The starting design is a 117-residue nanobody set against 2-amino-4-hydroxy-6-hydroxymethyldihydropteridine diphosphokinase from Cyanobacteriota. All three CDRs and part of the framework meet a surface made of helices, strands and loops. The structures here are computed, so every effect on binding is a prediction and none is a measurement.

Target sequence: MNKIQCAIALGSNLGNSLNILEKTIQIFNQLSEVHLKSYSHWYKNIPFGPPQPNYLNGCAILETYLVPDKLLETLLKIERQWGRVHQERWGPRTLDLDLLLYGDLILKTDTLQIPHPRMIQRGFVLIPLAEISPDWVHPLSKKKIVQLLDEVDCSGVSLYQPN

Starting nanobody: QVQLQESGGGLVQPGGSLRLSCAASGSLSNIFRNGWYRQAPGKQRELVAAIFINGRTYYADSVKGRFTISRDNAKNTVYLQMNSLKPEDTAVYYCTAWPQEDFRLYWGQGTQVTVSS

Here is the predicted structure of the unmutated complex.
């Protein structure tokens, strides 16, 4: 049985966001259910909507035997480790994990959409994703990630440079 | 102000090779992506090759295996080695740089490559 590659978007704009994201990468590398293949640099992003702190965003590529629903459950469990400590309902997020792609699967259920329905409009997703997977073909648009990146507005995004 | 200048274009026979260079003047640090686009007459501009901050490369399917992008950070120069050239490769080639500070794409002025008998 072959493992499936999936793409995950990570974001945080509450608490020590760099530490939260780096520990999340460590969790991905330690889980038996997934195998971390690569992850991107971190990027600052000015959020749209109500005033709130800038996000740190990035992407990771995982391999897994988990079916999409079980993968989503795993991601939600990781989010909850951080969310209950610092999260307000309408405010900044301690950790967001989004399932972007799962191989070439197209899936739409009440709880899950693959490909992620908004990824192709988000520079803060496509920039880090293109860094680590420029050739991946988005199954609905039929375009490579690098092509989608050329079509999206990337204003408000910059590389995060830790000391 | 960043300026990009291509060189190395010209006329070459089918099956031949060319090496394009792109020198950057001004301050260009922390580049997310360097790239080469091309535009043939009557066609849309296309990304032919790219090299990302992590060293990963991308090639359009039409040039994969024949073209190689590389970067010399010490010389602030990006190269495109083009081997086994075909008439279909005839185009104006543009060097690009995408700094990670503002994600604004900078373009060179272009260099003509003509592949003809």
């Amino acid at each position: 049985m072959n493992k499936i590659q999936c793409a995950i978007a990570l974001g945080s704009n509450l608490g020590n966001s760099l530490n939260i994201l780096e520990k999340t990468i460590q969790i991905f590398n330690q889980l038996s259910e997934v195998h971390l293949k690569s992850y991107s640099h971190w990027y600052k992003n000015i959020p749209f909507g109500p005033p709130q702190p800038n996000y740190l965003n990035g992407c990771a590529i995982l391999e897994t035997y988990l079916v999409p629903d079980k993968l989503l459950e795993t991601l939600l469990k990781i989010e909850r480790q951080w969310g209950r400590v610092h999260q307000e309902r309408w405010g900044p997020r301690t950790l967001d994990l989004d399932l972007l792609l799962y191989g070439d699967l197209i899936l739409k259920t009440d709880t899950l959409q693959i490909p992620h329905p908004r990824m192709i409009q988000r520079g803060f997703v496509l920039i880090p994703l293109a860094e680590i997977s420029p050739d991946w073909v988005h199954p609905l648009s039929k375009k490579k990630i690098v092509q989608l990146l050329d079509e999206v507005d990337c204003s408000g995004v910059s590389l995060y440079q830790p000391n | 102000q960043v300026q990009l200048q291509e060189s190395g274009g010209g006329l070459v026979q089918p099956g031949g090779s060319l090496r394009l260079s792109c020198a950057a003047s001004g301050s260009l640090s922390n580049i997310f992506r360097n790239g080469w686009y091309r535009q043939a007459p009557g066609k849309q501009r296309e990304l032919v090759a790219a090299i990302f901050i992590n060293g990963r490369t991308y090639y359009a399917d039409s040039v994969k295996g024949r073209f190689t992008i590389s970067r010399d950070n010490a010389k602030n120069t990006v190269y495109l080695q083009m081997n086994s050239l075909k008439p279909e490769d005839t185009a104006v080639y543009y060097c690009t740089a995408w700094p990670q500070e503002d994600f604004r794409l900078y373009w060179g002025q272009g260099t003509q490559v003509t592949v003809s008998s």

Residues are numbered sequentially along each chain, without an antibody numbering scheme. In CDR1, Phe32 rests on the target's Tyr43, Ile127 and Leu149, while Arg33 forms a salt bridge with target Asp150. In CDR2, Phe52, Ile53, Asn54 and Arg56 gather around the target's Ala130 to Pro134 stretch, and Tyr58 lies across the neighboring loops. CDR3 brings Trp98, Gln100 and Phe103 against a largely nonpolar patch that includes target Cys154 and Leu159.

Each mutant carries one or more swaps in the binder and is compared with the incumbent, the best design so far.

For the Ile53Leu mutant, predicted affinity declines sharply. In CDR2, isoleucine fits against the target's His41, Glu131 and Leu159, whereas leucine keeps only His41. The two are equal in size but branch at different carbons, which suggests that shape matters here as well as hydrophobicity.

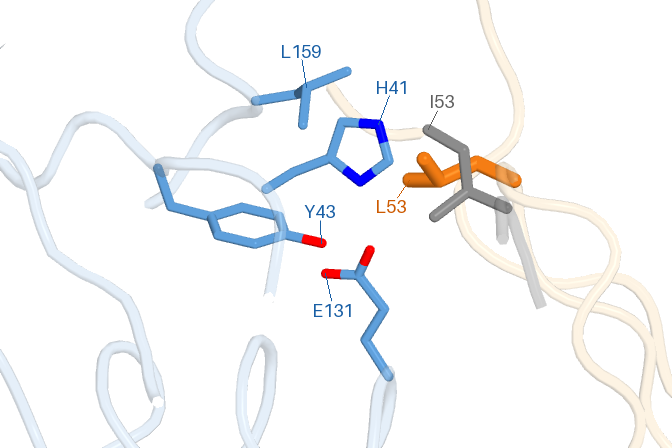
Ile53Leu near target His41, Glu131 and Leu159, with the old side chain in gray, the new one in orange and target residues in blue. Each close-up shows one of several predicted models, with close polar atoms joined by dashes; a bond that most other predictions lack is treated as absent in the text.

The model says Phe32Arg/Thr57Ser/Tyr58Ala greatly weakens the interface. Binder Phe32 covers the target's nonpolar Tyr43, Ile127 and Leu149, Tyr58 spans target Pro134, Asp135, Lys144 and Val146, and Thr57 has no lasting contact. The mutant cannot be placed reliably, so its contacts are unknown. Putting a charge on a greasy patch and removing a broad ring could each be costly.

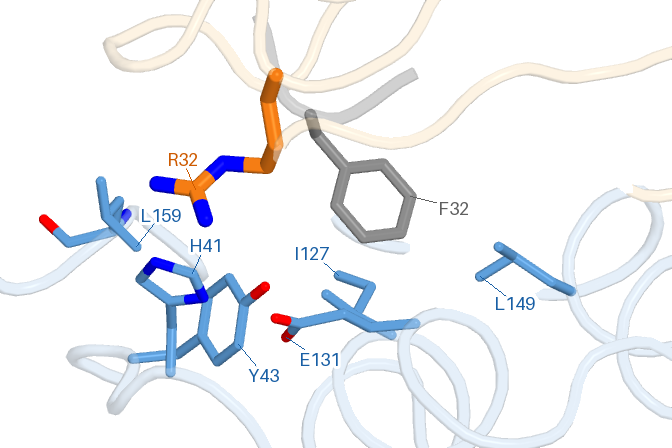
Phe32Arg, overlaid on the incumbent's pose, near target Tyr43, Ile127 and Leu149.

In the Ile53Arg mutant, the binder's predicted hold is much weaker. Arginine only grazes target Leu159 and gives up His41 and Glu131. The disturbance spreads: binder Phe52 and Asn54 stop packing against target Glu131, and framework Leu47 leaves target Val146. A long, charged side chain apparently fits poorly here, even with a glutamate nearby.

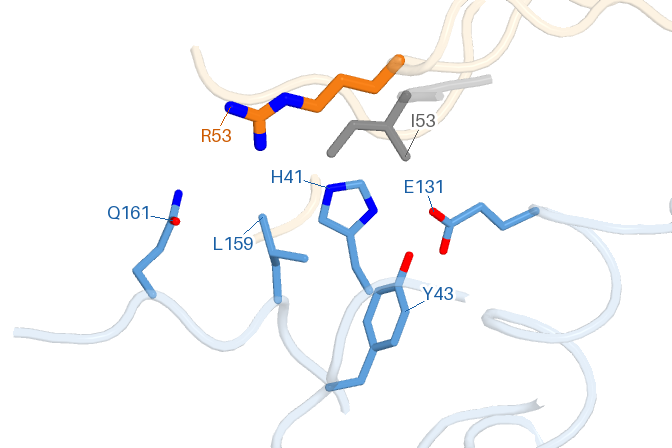
Ile53Arg near target His41, Glu131 and Leu159.

All told, the Arg56Thr/Asp102Thr/Phe103Met mutant is expected to bind more strongly. In CDR2, Thr56 keeps arginine's contact with target Pro134 but hydrogen-bonds to the backbone of Glu131 instead of Ile132. In CDR3, position 102 makes no stable contact before or after. Met103 retains only target Ile127, where phenylalanine also reached Tyr43, Cys154, Val157 and Ser158. The contacts do not readily explain the gain, and no single swap can claim it. All three carry forward in the new incumbent.

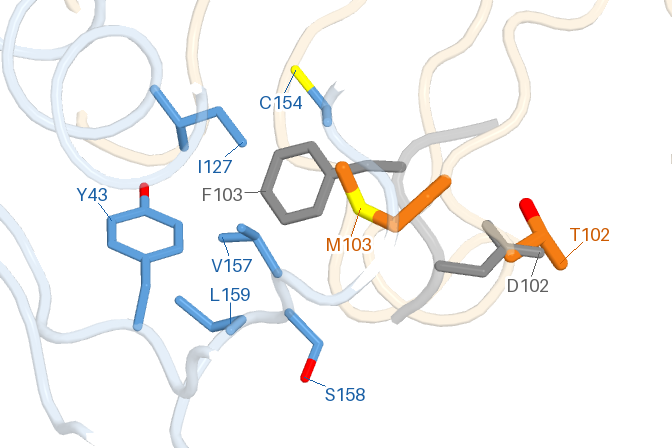
Phe103Met and Asp102Thr near target Tyr43, Ile127, Cys154, Val157 and Ser158.

For Ile53Val/Thr56Gly/Tyr58Val, computed affinity falls steeply. Each swap shrinks a CDR2 side chain. Val53 keeps target Glu131 but loses His41 and Leu159, Gly56 gives up both the hydrogen bond and the contact with target Pro134, and Val58 no longer reaches target Lys144. The loop probably fills its site less completely, though the losses cannot be weighed separately.

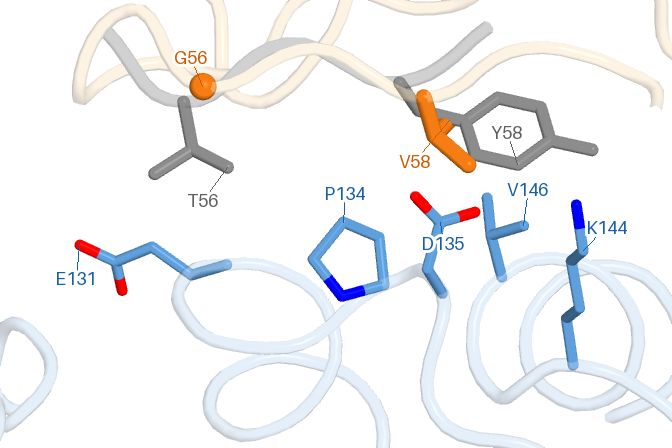
Tyr58Val and Thr56Gly near target Glu131, Pro134, Asp135, Lys144 and Val146.

According to the model, Tyr58Arg severely weakens the interface. No dependable pose emerges, so only the old contacts can guide us. Tyrosine offers a flat face to target Pro134, Asp135, Lys144 and Val146. Arginine might pair with the aspartate, but it also brings positive charge toward the lysine. Together with the alanine and valine mutants, this suggests that the ring is hard to replace.

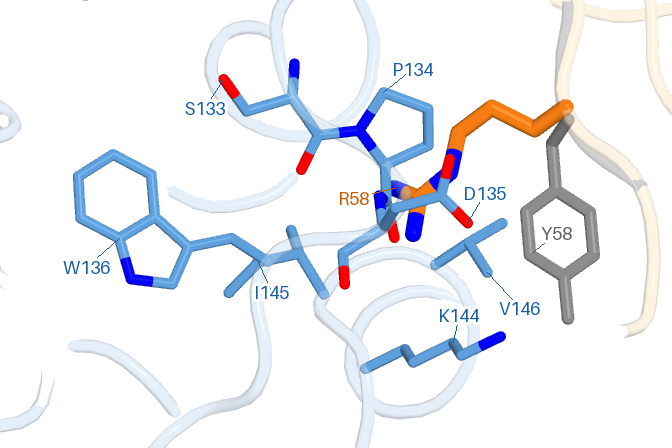
Tyr58Arg, overlaid on the incumbent's pose, near target Pro134, Asp135, Lys144 and Val146.

With Phe52Tyr, the modelled hold on the target is far weaker. The CDR2 ring still meets target Ala130, Glu131 and Pro134, but the adjacent binder Ile53 loses target Leu159. The added hydroxyl may nudge the loop out of place, although so small a change in contacts hardly accounts for so large a drop.

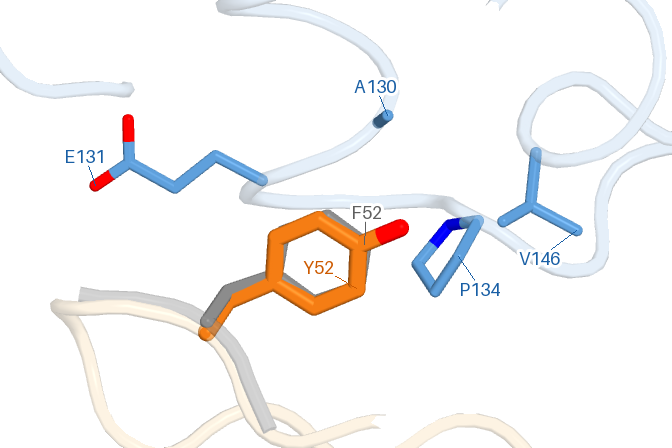
Phe52Tyr near target Ala130, Glu131 and Pro134.

On balance, the Arg33Lys mutant is predicted to bind more weakly. Both side chains form a salt bridge from CDR1 to target Asp150, so the contacts do not explain the decline. Arginine's flat guanidinium group may simply meet the carboxylate better in this design.

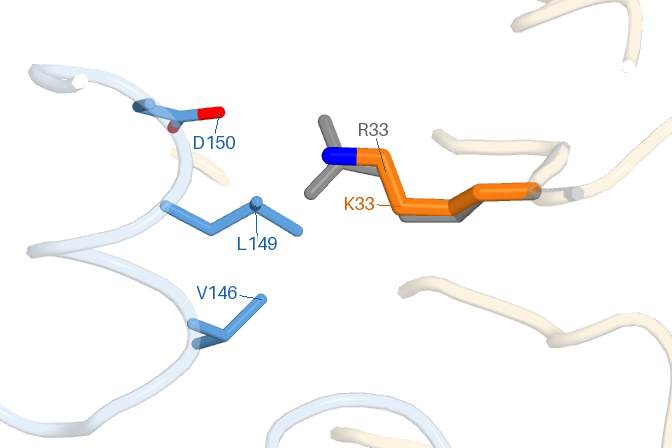
Arg33Lys near target Val146, Leu149 and Asp150.

For the Asn30Gly mutant, predicted affinity improves. In the incumbent, this CDR1 asparagine leans on target Leu159 and hydrogen-bonds to target Gln161. Glycine does neither, but binder Met103 gains contact with target Tyr43 and Ser158. Losing the side chain, or freeing the backbone, may let the neighboring CDR3 settle more closely. Gly30 joins the incumbent.

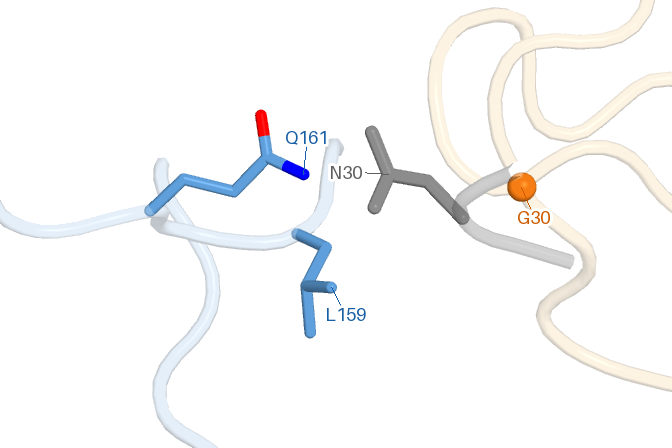
Asn30Gly near target Leu159 and Gln161.

The model says Glu101Thr leaves the interface about as strong as before. This CDR3 glutamate only brushes target Ser158 and Gln161, and threonine brushes just Ser158. Such a peripheral position seems to have little need for its charge. The incumbent keeps Glu101.

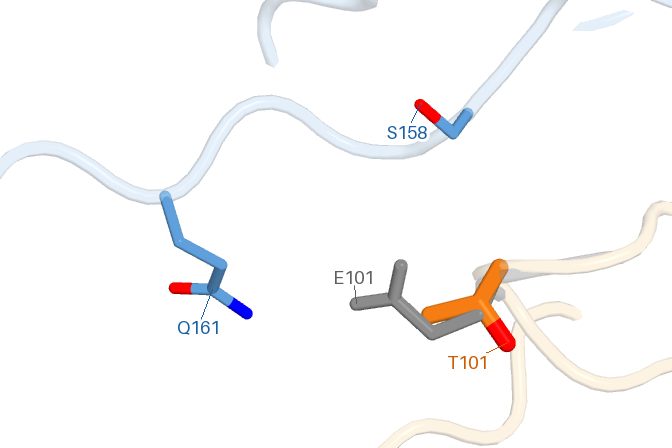
Glu101Thr near target Ser158 and Gln161.

In the Phe52Lys/Asn54Lys/Met103Leu mutant, the computed hold is much weaker, and the binder's position is uncertain. The swaps replace the ring over target Ala130 and Pro134, the amide that hydrogen-bonds to the target's Glu131 backbone, and the methionine against target Tyr43, Ile127 and Ser158. Lysines may look like good partners for Glu131, but the existing fit there seems to rest on packing and backbone bonding. Leucine's share of the loss is unknown.

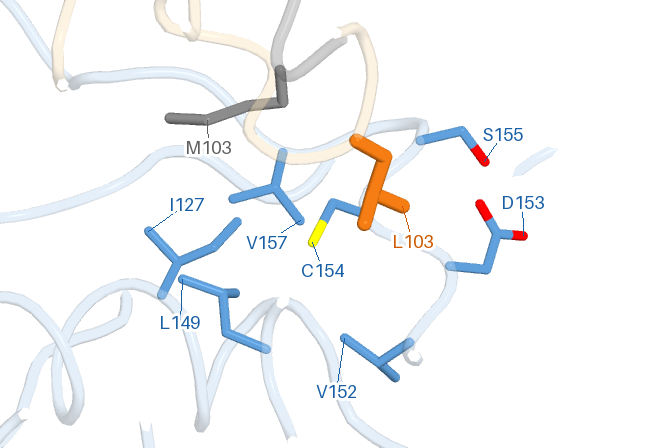
Met103Leu, overlaid on the incumbent's pose, near target Ile127, Leu149, Cys154 and Val157.

Overall, Phe52Leu/Ile53Leu is expected to bind far more weakly. Both positions stay hydrophobic, yet the model finds no trustworthy arrangement to replace their fit around target Glu131. Ile53Leu was already costly alone, so this says little about leucine at 52.

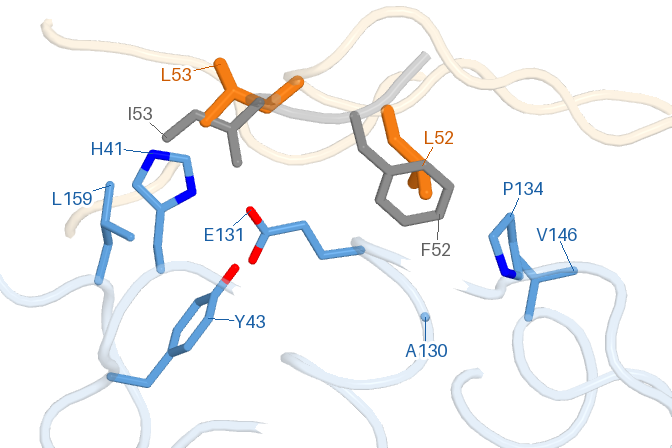
Phe52Leu and Ile53Leu near target His41, Ala130, Glu131, Pro134 and Leu159.

For Gln100Val/Leu105Gln, modelled affinity rises. Both swaps lie in CDR3. Like the glutamine before it, Val100 sits against target Leu159 and shares a backbone-to-backbone hydrogen bond with it. Gln105 lightly touches target Asp150, where leucine had no regular partner. Valine's nonpolar surface and liking for an extended backbone may suit the target's strand, but neither swap is tested alone. Both enter the incumbent.

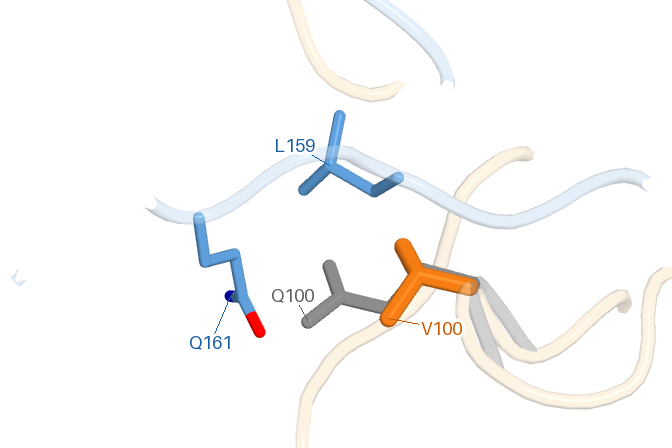
Gln100Val near target Leu159 and Gln161.

On this incumbent, the model says Arg33Lys leaves the strength of the interface essentially intact. Lysine now only skims target Asp150, with no salt bridge, while the binder's framework Tyr37 gains packing against that aspartate. This may compensate, though it is unclear why the swap cost more earlier, when the bridge survived. Its effect appears to depend on the rest of the design. Arg33 stays.

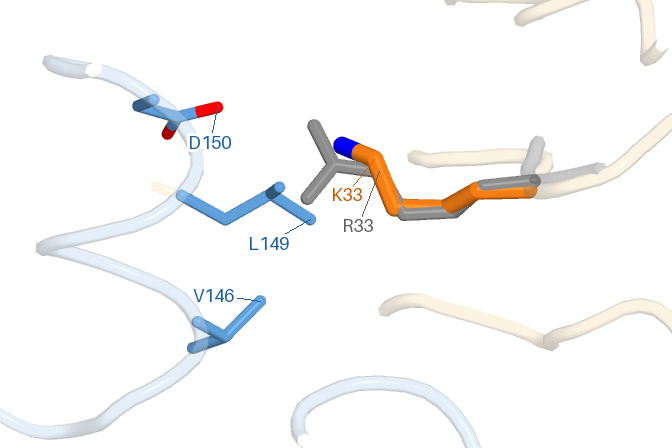
Arg33Lys near target Val146, Leu149 and Asp150.

With Phe32Leu/Ile53Gln/Gln105Tyr, the predicted hold is far weaker, and no reliable pose is found. The swaps remove the ring on target Tyr43, Ile127 and Leu149, make the side chain beside target His41 and Leu159 polar, and add bulk near target Asp150. Disturbed nonpolar packing is a plausible cause, but the three effects cannot be untangled.

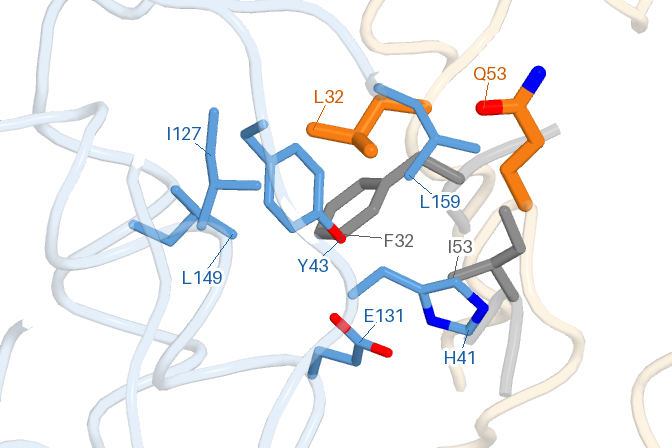
Phe32Leu and Ile53Gln near target His41, Tyr43, Ile127, Glu131, Leu149 and Leu159.

All told, the Trp98Met/Val100Met mutant is predicted to bind about as well as the incumbent. Met98 loses tryptophan's contact with target Leu149 and Cys154, while Met100 preserves both the packing and the backbone bond with target Leu159. Either the tryptophan contributes little or Met100 offsets its loss. Neither swap is kept.

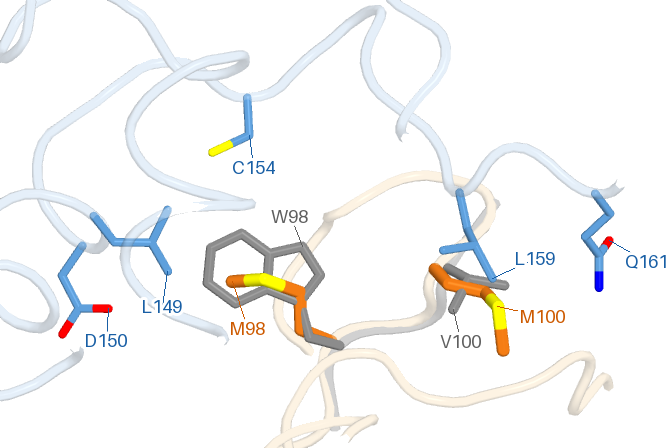
Val100Met and Trp98Met near target Leu149, Cys154 and Leu159.

For Phe32Ile/Phe52Ile, computed affinity drops heavily. The binder gives up its ring on target Tyr43, Ile127 and Leu149 and its ring on target Ala130, Glu131 and Pro134, and it can no longer be positioned with confidence. A smaller, branched side chain probably cannot stand in for a flat ring at one or both sites.

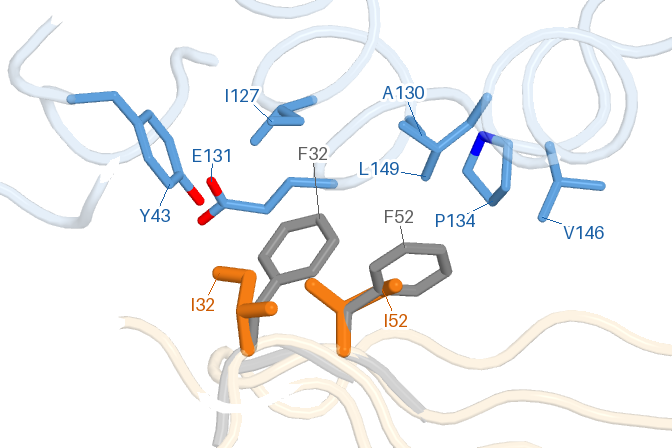
Phe52Ile and Phe32Ile, overlaid on the incumbent's pose, near target Tyr43, Ile127, Leu149, Ala130 and Pro134.

The best design overall carries Asn30Gly/Arg56Thr/Gln100Val/Asp102Thr/Phe103Met/Leu105Gln. It is predicted to bind far better than the starting nanobody, and its interface is modelled with confidence.

Final nanobody: QVQLQESGGGLVQPGGSLRLSCAASGSLSGIFRNGWYRQAPGKQRELVAAIFINGTTYYADSVKGRFTISRDNAKNTVYLQMNSLKPEDTAVYYCTAWPVETMRQYWGQGTQVTVSS

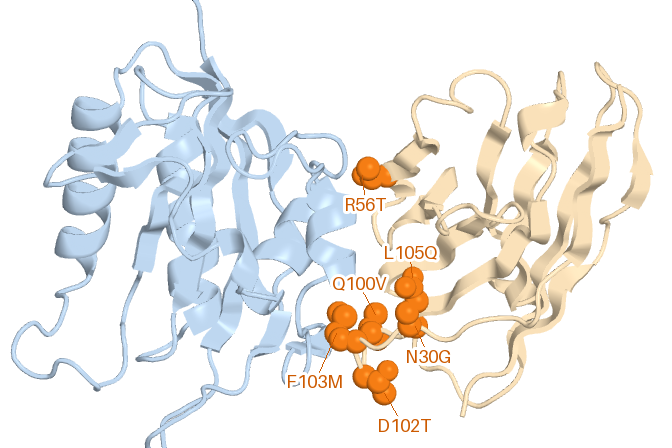
The final complex, with the target in pale blue, the binder in pale orange and the side chains that differ from the start as orange spheres.

Against this target, the predictions favor a closely fitted CDR2: Phe52 on the target's Ala130 and Pro134, Ile53 among its His41, Glu131 and Leu159, and Tyr58 across its Pro134, Asp135, Lys144 and Val146. A lone swap at each of these positions brings a large predicted loss. Phe32 on the target's Tyr43, Ile127 and Leu149 also looks important, though it is only ever changed alongside other residues.

Around that core, the favored design uses the small polar Asn54 and Thr56 to bond with the target's Glu131 backbone. Arg33 is the safer partner for target Asp150, helped by Tyr37. In the framework, untested Leu47 meets target Val146 and untested Asp61 pairs with target Lys144, despite the like charge of binder Lys64 nearby.

The predictions allow more freedom elsewhere. They favor glycine at binder position 30 and, within combined swaps, a flexible methionine at 103 against target Ile127 and a nonpolar residue at 100 that keeps the backbone bond to target Leu159. Positions 98 and 101 appear tolerant. What they warn against is putting charge into the packed core, shrinking its side chains, or assuming that a near relative, such as leucine for Ile53 or tyrosine for Phe52, will fit equally well.